The target is a JAB domain-containing protein from Faecalibacterium.

Target sequence: MLITESLYNLLYNLPSAPPEMGGLLGQSKNTINTIFVDSGKISFRKSCQYVPNELLLNQTISDWDAQGIIFKGIFHTHKEGHGCQCLSSADIVYIRSIMNAYVKKLYFPIVIPHTGVFPYLAVYDQLSGLSITPEELNLTL

Starting nanobody, numbered sequentially along the chain: QVQLVESGGGLVQAGGSLRLSCAASGFTDRILFMAWYRQAPGKEREWVAAIIVADGSTKYADSVKGRFTISRDNAKNTVYLQMNSLKPEDTAVYYCYVVSQRQYWGQGTQVTVSA

Here is the predicted structure of the unmutated complex.
């Protein structure tokens, strides 16, 4: 996943305390350099889970499309100094619903504030189905 | 140009209260969230509290929960930190942190809590 150093530093400094938060990553000029931040649905904020606020995210994706910004991923935070760098079973269900509808390829990075950003790439192929694999993070100016 | 103007720091006795303010101006992109960080002498900078602009939700570090309250004036792009029941370990430089498509840091305001 290729992102700007500025965006990486922004993600690095996200709030670390529960509840988890997330948002959207957008691309222009072949680099992920645009962000939207979402607190997630209130009913899930008591768990270690981020479930996106779909209305806010869909509005943002539409606004980005009008500006020529390509929707590239959905990030969420995990607690600092703790836990698996892996997607939850709820995250897998959510990813599957998104990828089955209209999208062939999206990033799902896990952000652990003050530790790093751990990208996952979800790819849907009509023959092989959904695959989700860890990817390397690459920084540019 | 983007400016962050912090105020409200000072010297206070333990158990006292202070209210920090940060006025944000000159932004051309939507502000996504506003926060406070602090740095005590010889320690790493740590986040204290944040407010998410889209829905007004708030987050707090465990060390300040129940004592500190972050709030925002929607009309003025000003973030506040109400600090109650202050302890000597709250002594630090407090930094305003504002995020749009880039991150911006204030210059800091000193808070000193005497025993």
């Amino acid at each position: 996943m290729l992102i700007t150093e500025s965006l990486y530093n922004l993600l690095y400094n996200l709030p670390s305390a529960p509840p988890e938060m997330g948002g959207l990553l957008g691309q222009s000029k072949n680099t992920i350099n645009t962000i939207f931040v979402d607190s997630g649905k209130i009913s899930f904020r008591k768990s270690c889970q981020y479930v996106p606020n779909e209305l806010l995210l869909n509005q943002t994706i539409s606004d980005w499309d009008a500006q020529g910004i390509i929707f590239k991923g959905i990030f969420h935070t995990h607690k600092e100094g703790h836990g698996c760098q892996c997607l939850s079973s709820a995250d897998i269900v959510y990813i599957r619903s998104i990828m089955n509808a209209y999208v062939k390829k999206l990033y799902f990075p896990i952000v652990i504030p003050h530790t790093g950003v751990f990208p996952y790439l979800a790819v849907y192929d009509q023959l092989s189905g959904l695959s989700i694999t860890p990817e390397e993070l690459n920084l540019t100016l | 140009q983007v400016q962050l103007v912090e105020s409200g720091g000072g010297l206070v006795q333990a158990g006292g209260s202070l209210r920090l303010s940060c006025a944000a101006s000159g932004f051309t992109d939507r502000i996504l969230f506003m926060a406070w960080y602090r740095q005590a002498p010889g320690k790493e900078r740590e986040w204290v509290a944040a407010i998410i602009v889209a829905d007004g939700s708030t987050k707090y570090a465990d060390s300040v929960k129940g004592r500190f309250t972050i709030s925002r004036d929607n009309a003025k792009n000003t973030v506040y930190l109400q600090m109650n029941s202050l302890k000597p370990e709250d002594t630090a430089v407090y930094y305003c942190y504002v995020v749009s498509q880039r991150q911006y840091w204030g210059q800091g305001t000193q808070v000193t809590v005497s025993a």

All structures and outcomes here are computed, so stronger or weaker binding refers to a prediction and never to a measured affinity.

## Round 1: A50S, A54G and R102E

With A50S, A54G and R102E together, predicted binding is far weaker. In the parent, here the starting design, Ala50 of CDR2 rests on the target's Pro15, while Ala54 and Arg102 only graze the target. The variant has no reliable pose, so the loss cannot be traced to one edit.

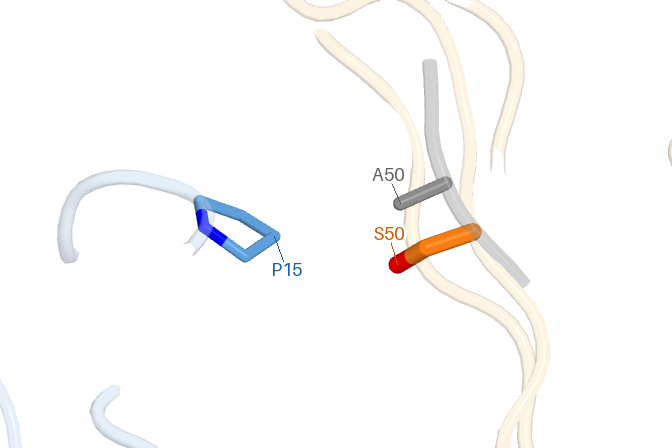
A50S beside the target's Pro15, with the old side chain in gray, the new one in orange and target residues in blue. Each close-up shows one of several predicted models, with close polar atoms joined by dashes; the description keeps to bonds found in a majority of the models.

## Round 2: F33Y, V53S and R102T

Combining F33Y, V53S and R102T also weakens predicted binding greatly. Phe33 of CDR1 lies against the target's Leu14, Pro15 and Val37, whereas the other two positions make little contact. An added hydroxyl may suit this nonpolar patch poorly, but the variant cannot be placed with confidence and the cause remains open.

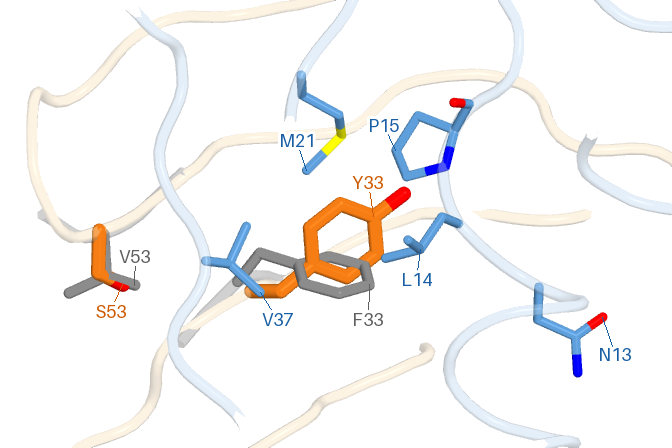
F33Y and V53S, laid onto the parent's pose, with the target's Leu14, Pro15, Met21 and Val37.

## Round 3: A50F

A50F leaves predicted binding essentially unchanged. The ring keeps alanine's contact with the target's Pro15 and also reaches Ala17. Elsewhere, contacts are both gained and lost, so the site appears to accept bulk without rewarding it. The parent is retained.

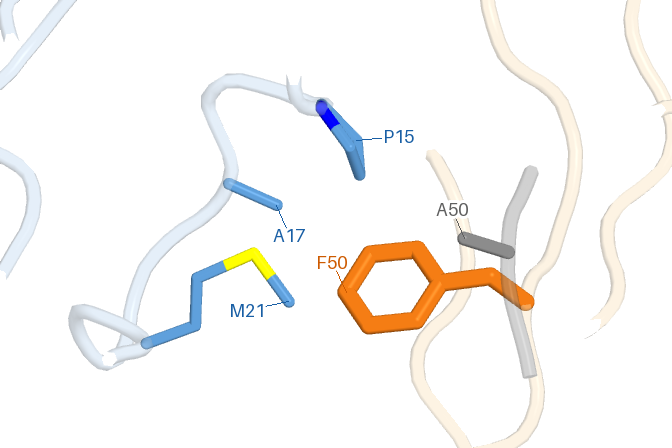
A50F with the target's Pro15, Ala17 and Met21.

## Round 4: L32S, Q101L and Q103T

Predicted binding falls sharply with L32S, Q101L and Q103T. In the parent, Leu32 of CDR1 covers the target strand from Ile35 to Val37. In CDR3, Gln101 hydrogen-bonds to the backbone of that Ile35, and Gln103 to the target's Asn13. Losing both amides could be costly, although no dependable pose is available to show it.

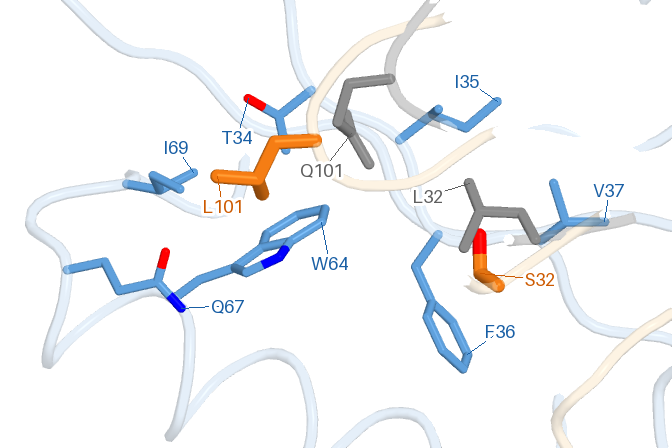
Q101L and L32S with the target's Thr34 to Val37, Trp64, Gln67 and Ile69.

## Round 5: S57V

S57V strengthens predicted binding. This CDR2 position exchanges a hydrogen bond to the target's Ser39 for packing against the same residue. Nearby, the binder's Ala54 settles on the target's Phe36, and the binder's Asp55 gains a hydrogen bond to the Ser39 backbone, despite approaching the like-charged Asp38 of the target. The benefit may therefore come from how the whole loop sits. S57V is carried forward.

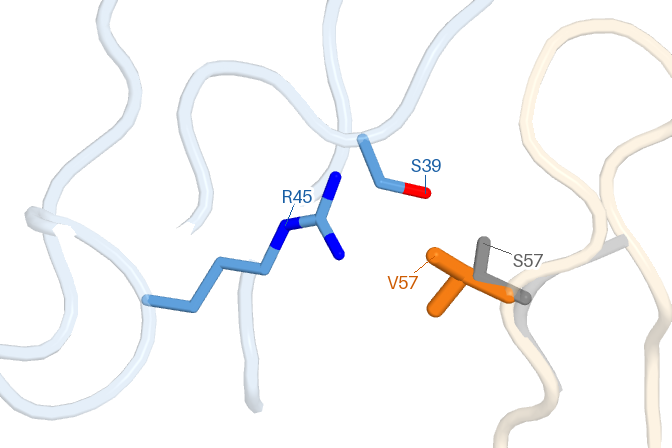
S57V with the target's Ser39 and Arg45.

## Round 6: L32M, A54S and Q101V

The edits L32M, A54S and Q101V give much weaker predicted binding. Met32 still touches the target's Phe36 and Val37 but misses Ile35, and Ser54 gives up alanine's contact with Phe36. Val101 makes no lasting contact, where glutamine packed on the target's Thr34 and hydrogen-bonded to the Ile35 backbone. All three loosen the hold on one strand, which plausibly explains their joint cost.

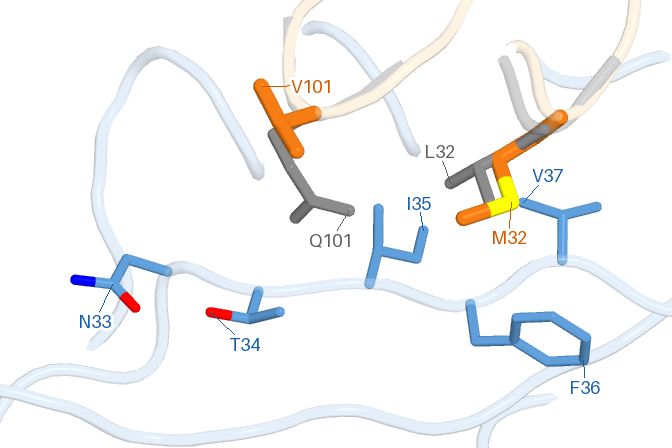
L32M and Q101V along the target's Asn33 to Val37.

## Round 7: F33L

Predicted binding is stronger with F33L. Where phenylalanine touched the target's Leu14 and Pro15, leucine touches Pro15 and Met21. The binder's Ile52 and Gln103 also gain packing, on the target's Ser39 and Leu10 respectively. A smaller, more flexible hydrophobic side chain may let the surrounding surfaces fit together better. F33L joins S57V in the parent.

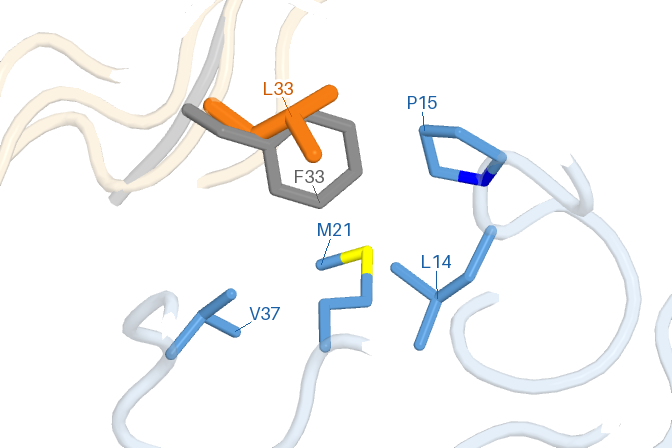
F33L among the target's Leu14, Pro15, Met21 and Val37.

## Round 8: D55H, V99F and Q103Y

D55H, V99F and Q103Y together produce a large drop in predicted binding. The parent's Asp55 forms a salt bridge with the target's Arg45 and hydrogen bonds with Ser39. Its Val99 and Gln103 both lean on the target's helical Leu10, with Gln103 also bonding to Asn13. Histidine removes the negative charge, and two aromatic rings may crowd the helix, but without a credible pose both explanations are tentative.

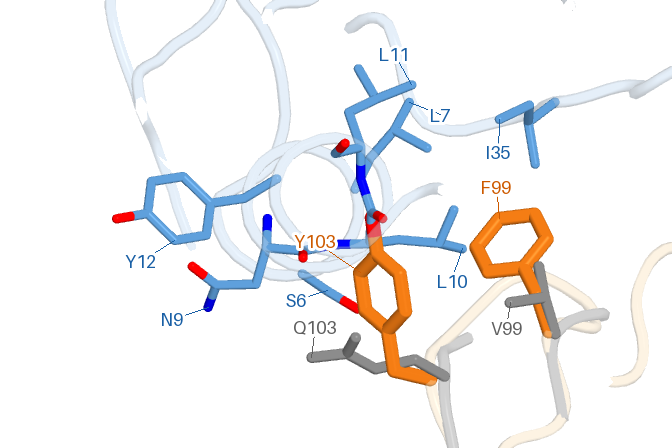
Q103Y and V99F, laid onto the parent's pose, near the target's Ser6, Asn9, Leu10 and Ile35.

## Round 9: D29N, L32S and V57N

Making D29N, L32S and V57N yields stronger predicted binding. Asn29 in CDR1 hydrogen-bonds to the target's Gln67, where aspartate had no stable partner. Ser32 loses the target's Ile35 but keeps Phe36 and Val37, adding a hydrogen bond to the Val37 backbone. Asn57 replaces valine's packing on the target's Ser39 with a hydrogen bond.

The binder's unedited Arg30 now packs on the target's Phe36 and Gln59 and bonds to Thr60, while Leu33 leaves the target's Pro15 and Met21. This wider polar network may account for the gain, though no single edit can be credited. L32S, also present in round 4, is evidently acceptable in this company. All three edits enter the parent.

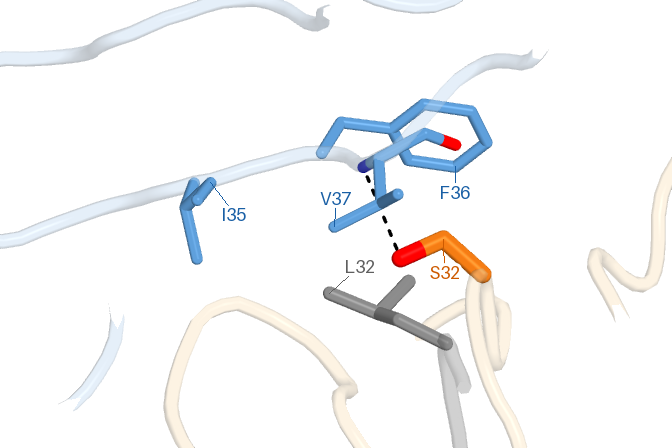
L32S beside the target's Ile35, Phe36 and Val37.

## Round 10: L33V

L33V makes predicted binding far weaker. Valine touches the target's Val37 just as leucine does in the current parent, and the only contact lost is between the binder's Ala50 and the target's Pro15. The shorter, beta-branched side chain may fill the space less well, but the contacts do not explain so large an effect.

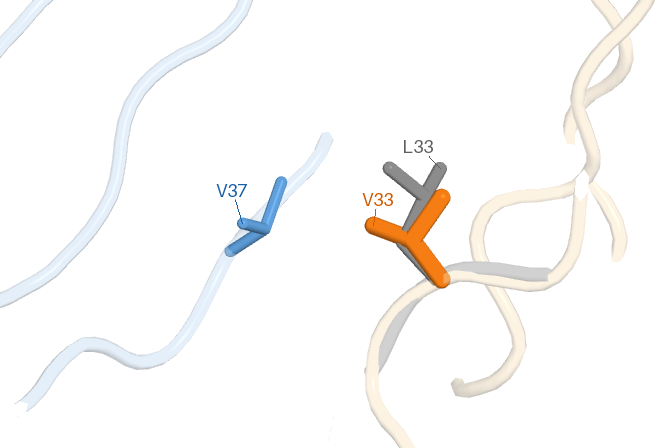
L33V against the target's Val37.

## Round 11: S32D, K59H and V99S

The combination of S32D, K59H and V99S is predicted to bind much more weakly. The parent's Lys59, in CDR2, hydrogen-bonds to the backbone of the target's Ala17 and Pro19 and lies along Met21, a reach that histidine probably cannot match. Asp32 would bring charge to the target's Phe36 and Val37, and Ser99 would offer its Leu10 less nonpolar surface. No trustworthy pose emerges, and any of the three could be responsible.

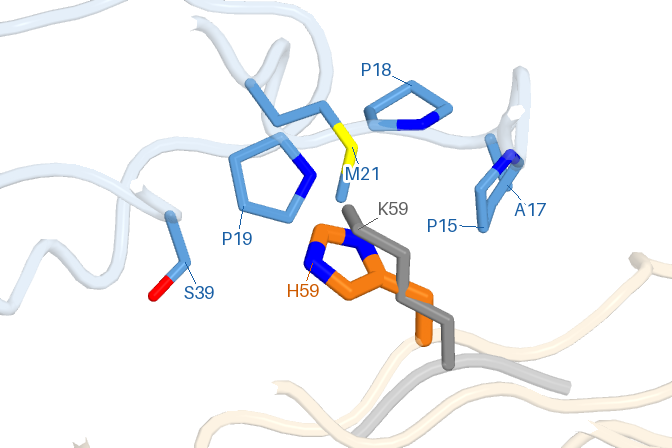
K59H with the target's Ala17, Pro18, Pro19 and Met21.

## Round 12: Q101R

With Q101R, predicted binding weakens. Arginine preserves glutamine's packing on the target's Thr34, the backbone-to-backbone hydrogen bond with Ile35 and the hydrogen bond to Gln67, and it adds contact with Ile69. The contacts thus offer no clear explanation, although a positive charge beside these uncharged residues may be unfavorable.

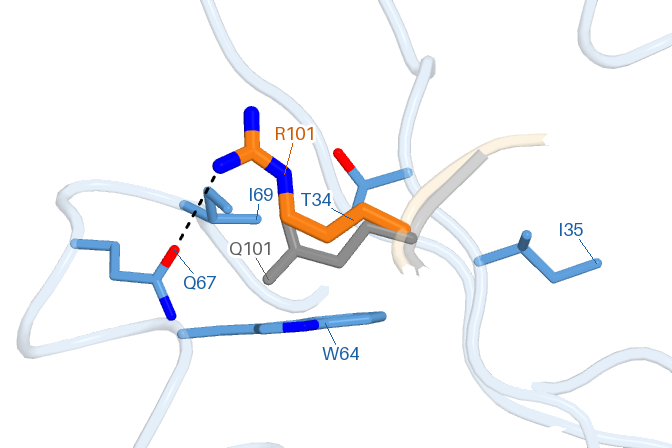
Q101R with the target's Thr34, Ile35, Trp64, Gln67 and Ile69.

## Round 13: I52Y

I52Y leads to weaker predicted binding. In CDR2, tyrosine retains isoleucine's contacts with the target's Met21, Asp38 and Ser39 and adds Val37. Several neighbors gain packing, but the binder's Arg30 loses the target's Gln59 and Thr60, and Ala50 loses the target's Pro15. The larger ring may shift the nanobody at the expense of these other contacts.

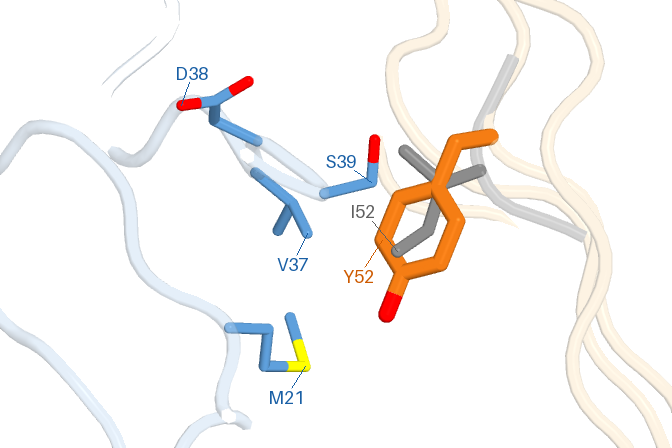
I52Y with the target's Met21, Val37, Asp38 and Ser39.

## Round 14: L33Y

Predicted binding is weaker with L33Y. Tyrosine extends beyond the target's Val37 to Pro15 and Met21, yet the binder's Ala50 and Arg30 lose their packing on the target's Pro15 and Gln59 respectively. Taken with phenylalanine and valine, this suggests that position 33 depends on a particular size and shape more than on broad contact.

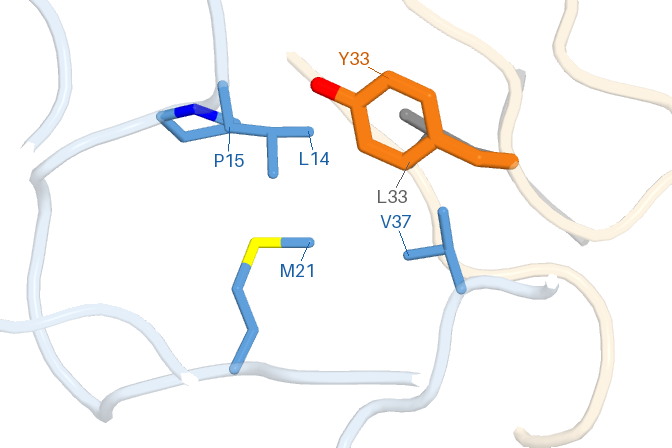
L33Y among the target's Leu14, Pro15, Met21 and Val37.

## Round 15: A54L

A54L makes no appreciable difference to predicted binding. Alanine and leucine at this CDR2 position both pack on the target's Leu56, and the longer side chain finds no new partner. The parent is kept.

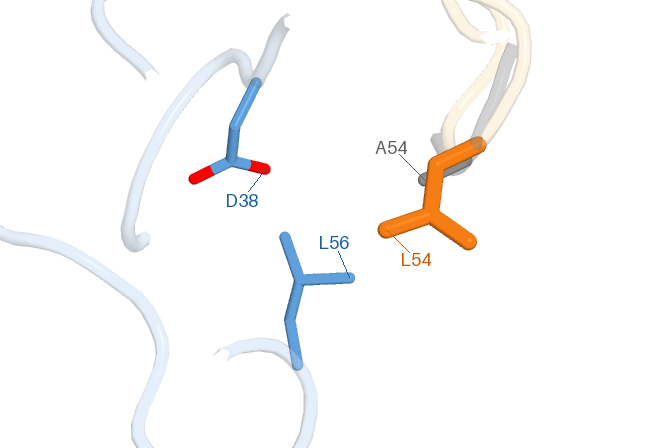
A54L with the target's Asp38 and Leu56.

## The resulting design

The best design is the one from round 9, which differs from the start by D29N, L32S, F33L and S57N, the last reached by way of valine. Its predicted binding is far stronger than that of the starting nanobody, and its interface is modelled with confidence.

Final sequence: QVQLVESGGGLVQAGGSLRLSCAASGFTNRISLMAWYRQAPGKEREWVAAIIVADGNTKYADSVKGRFTISRDNAKNTVYLQMNSLKPEDTAVYYCYVVSQRQYWGQGTQVTVSA

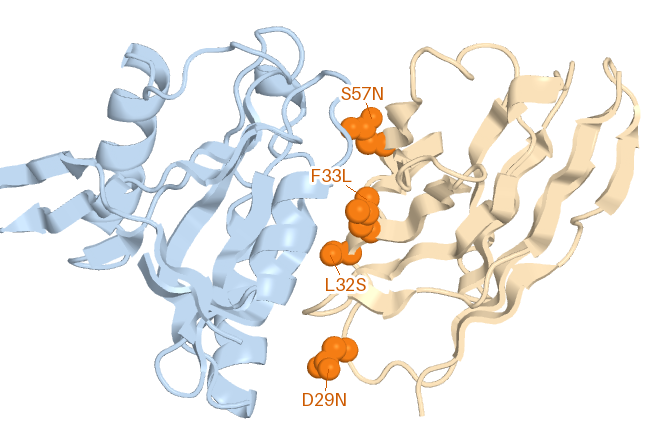
The final complex, with the target in pale blue, the binder in pale orange and the side chains that differ from the start as orange spheres.

## What the target wants from a binder

The predictions favor a binder that follows the target strand from Thr34 to Asp38, combining modest packing with backbone hydrogen bonds. On the binder, Ser32 and Gln101 supply those bonds, while Leu33 and Ile52 provide medium-sized aliphatic surfaces. Only glutamine's replacement by arginine and the edits at 33 and 52 test these preferences singly.

Polar contacts flank this core in the model. The binder's Asn29 bonds to the target's Gln67, and Arg30 bonds to Thr60 and forms a salt bridge with Asp63. The binder's acidic Asp55 pairs with the target's Arg45 and joins Asn57 at Ser39, although valine also serves at 57. The long Lys59 reaches the backbone of the target's Ala17 and Pro19. Of the remaining binder residues, framework Tyr37 bonds to the backbone of the target's Asn13, Trp47 and Ala50 cover its Pro15, and Val99 and Gln103 rest on its Leu10.

The predictions argue against aromatic rings or valine at binder position 33, tyrosine at 52 and arginine at 101, and they show no benefit from extra bulk at 50 or 54. Replacing Asp55, Lys59, Val99 or Gln103 also looks risky, though the evidence comes only from combined edits.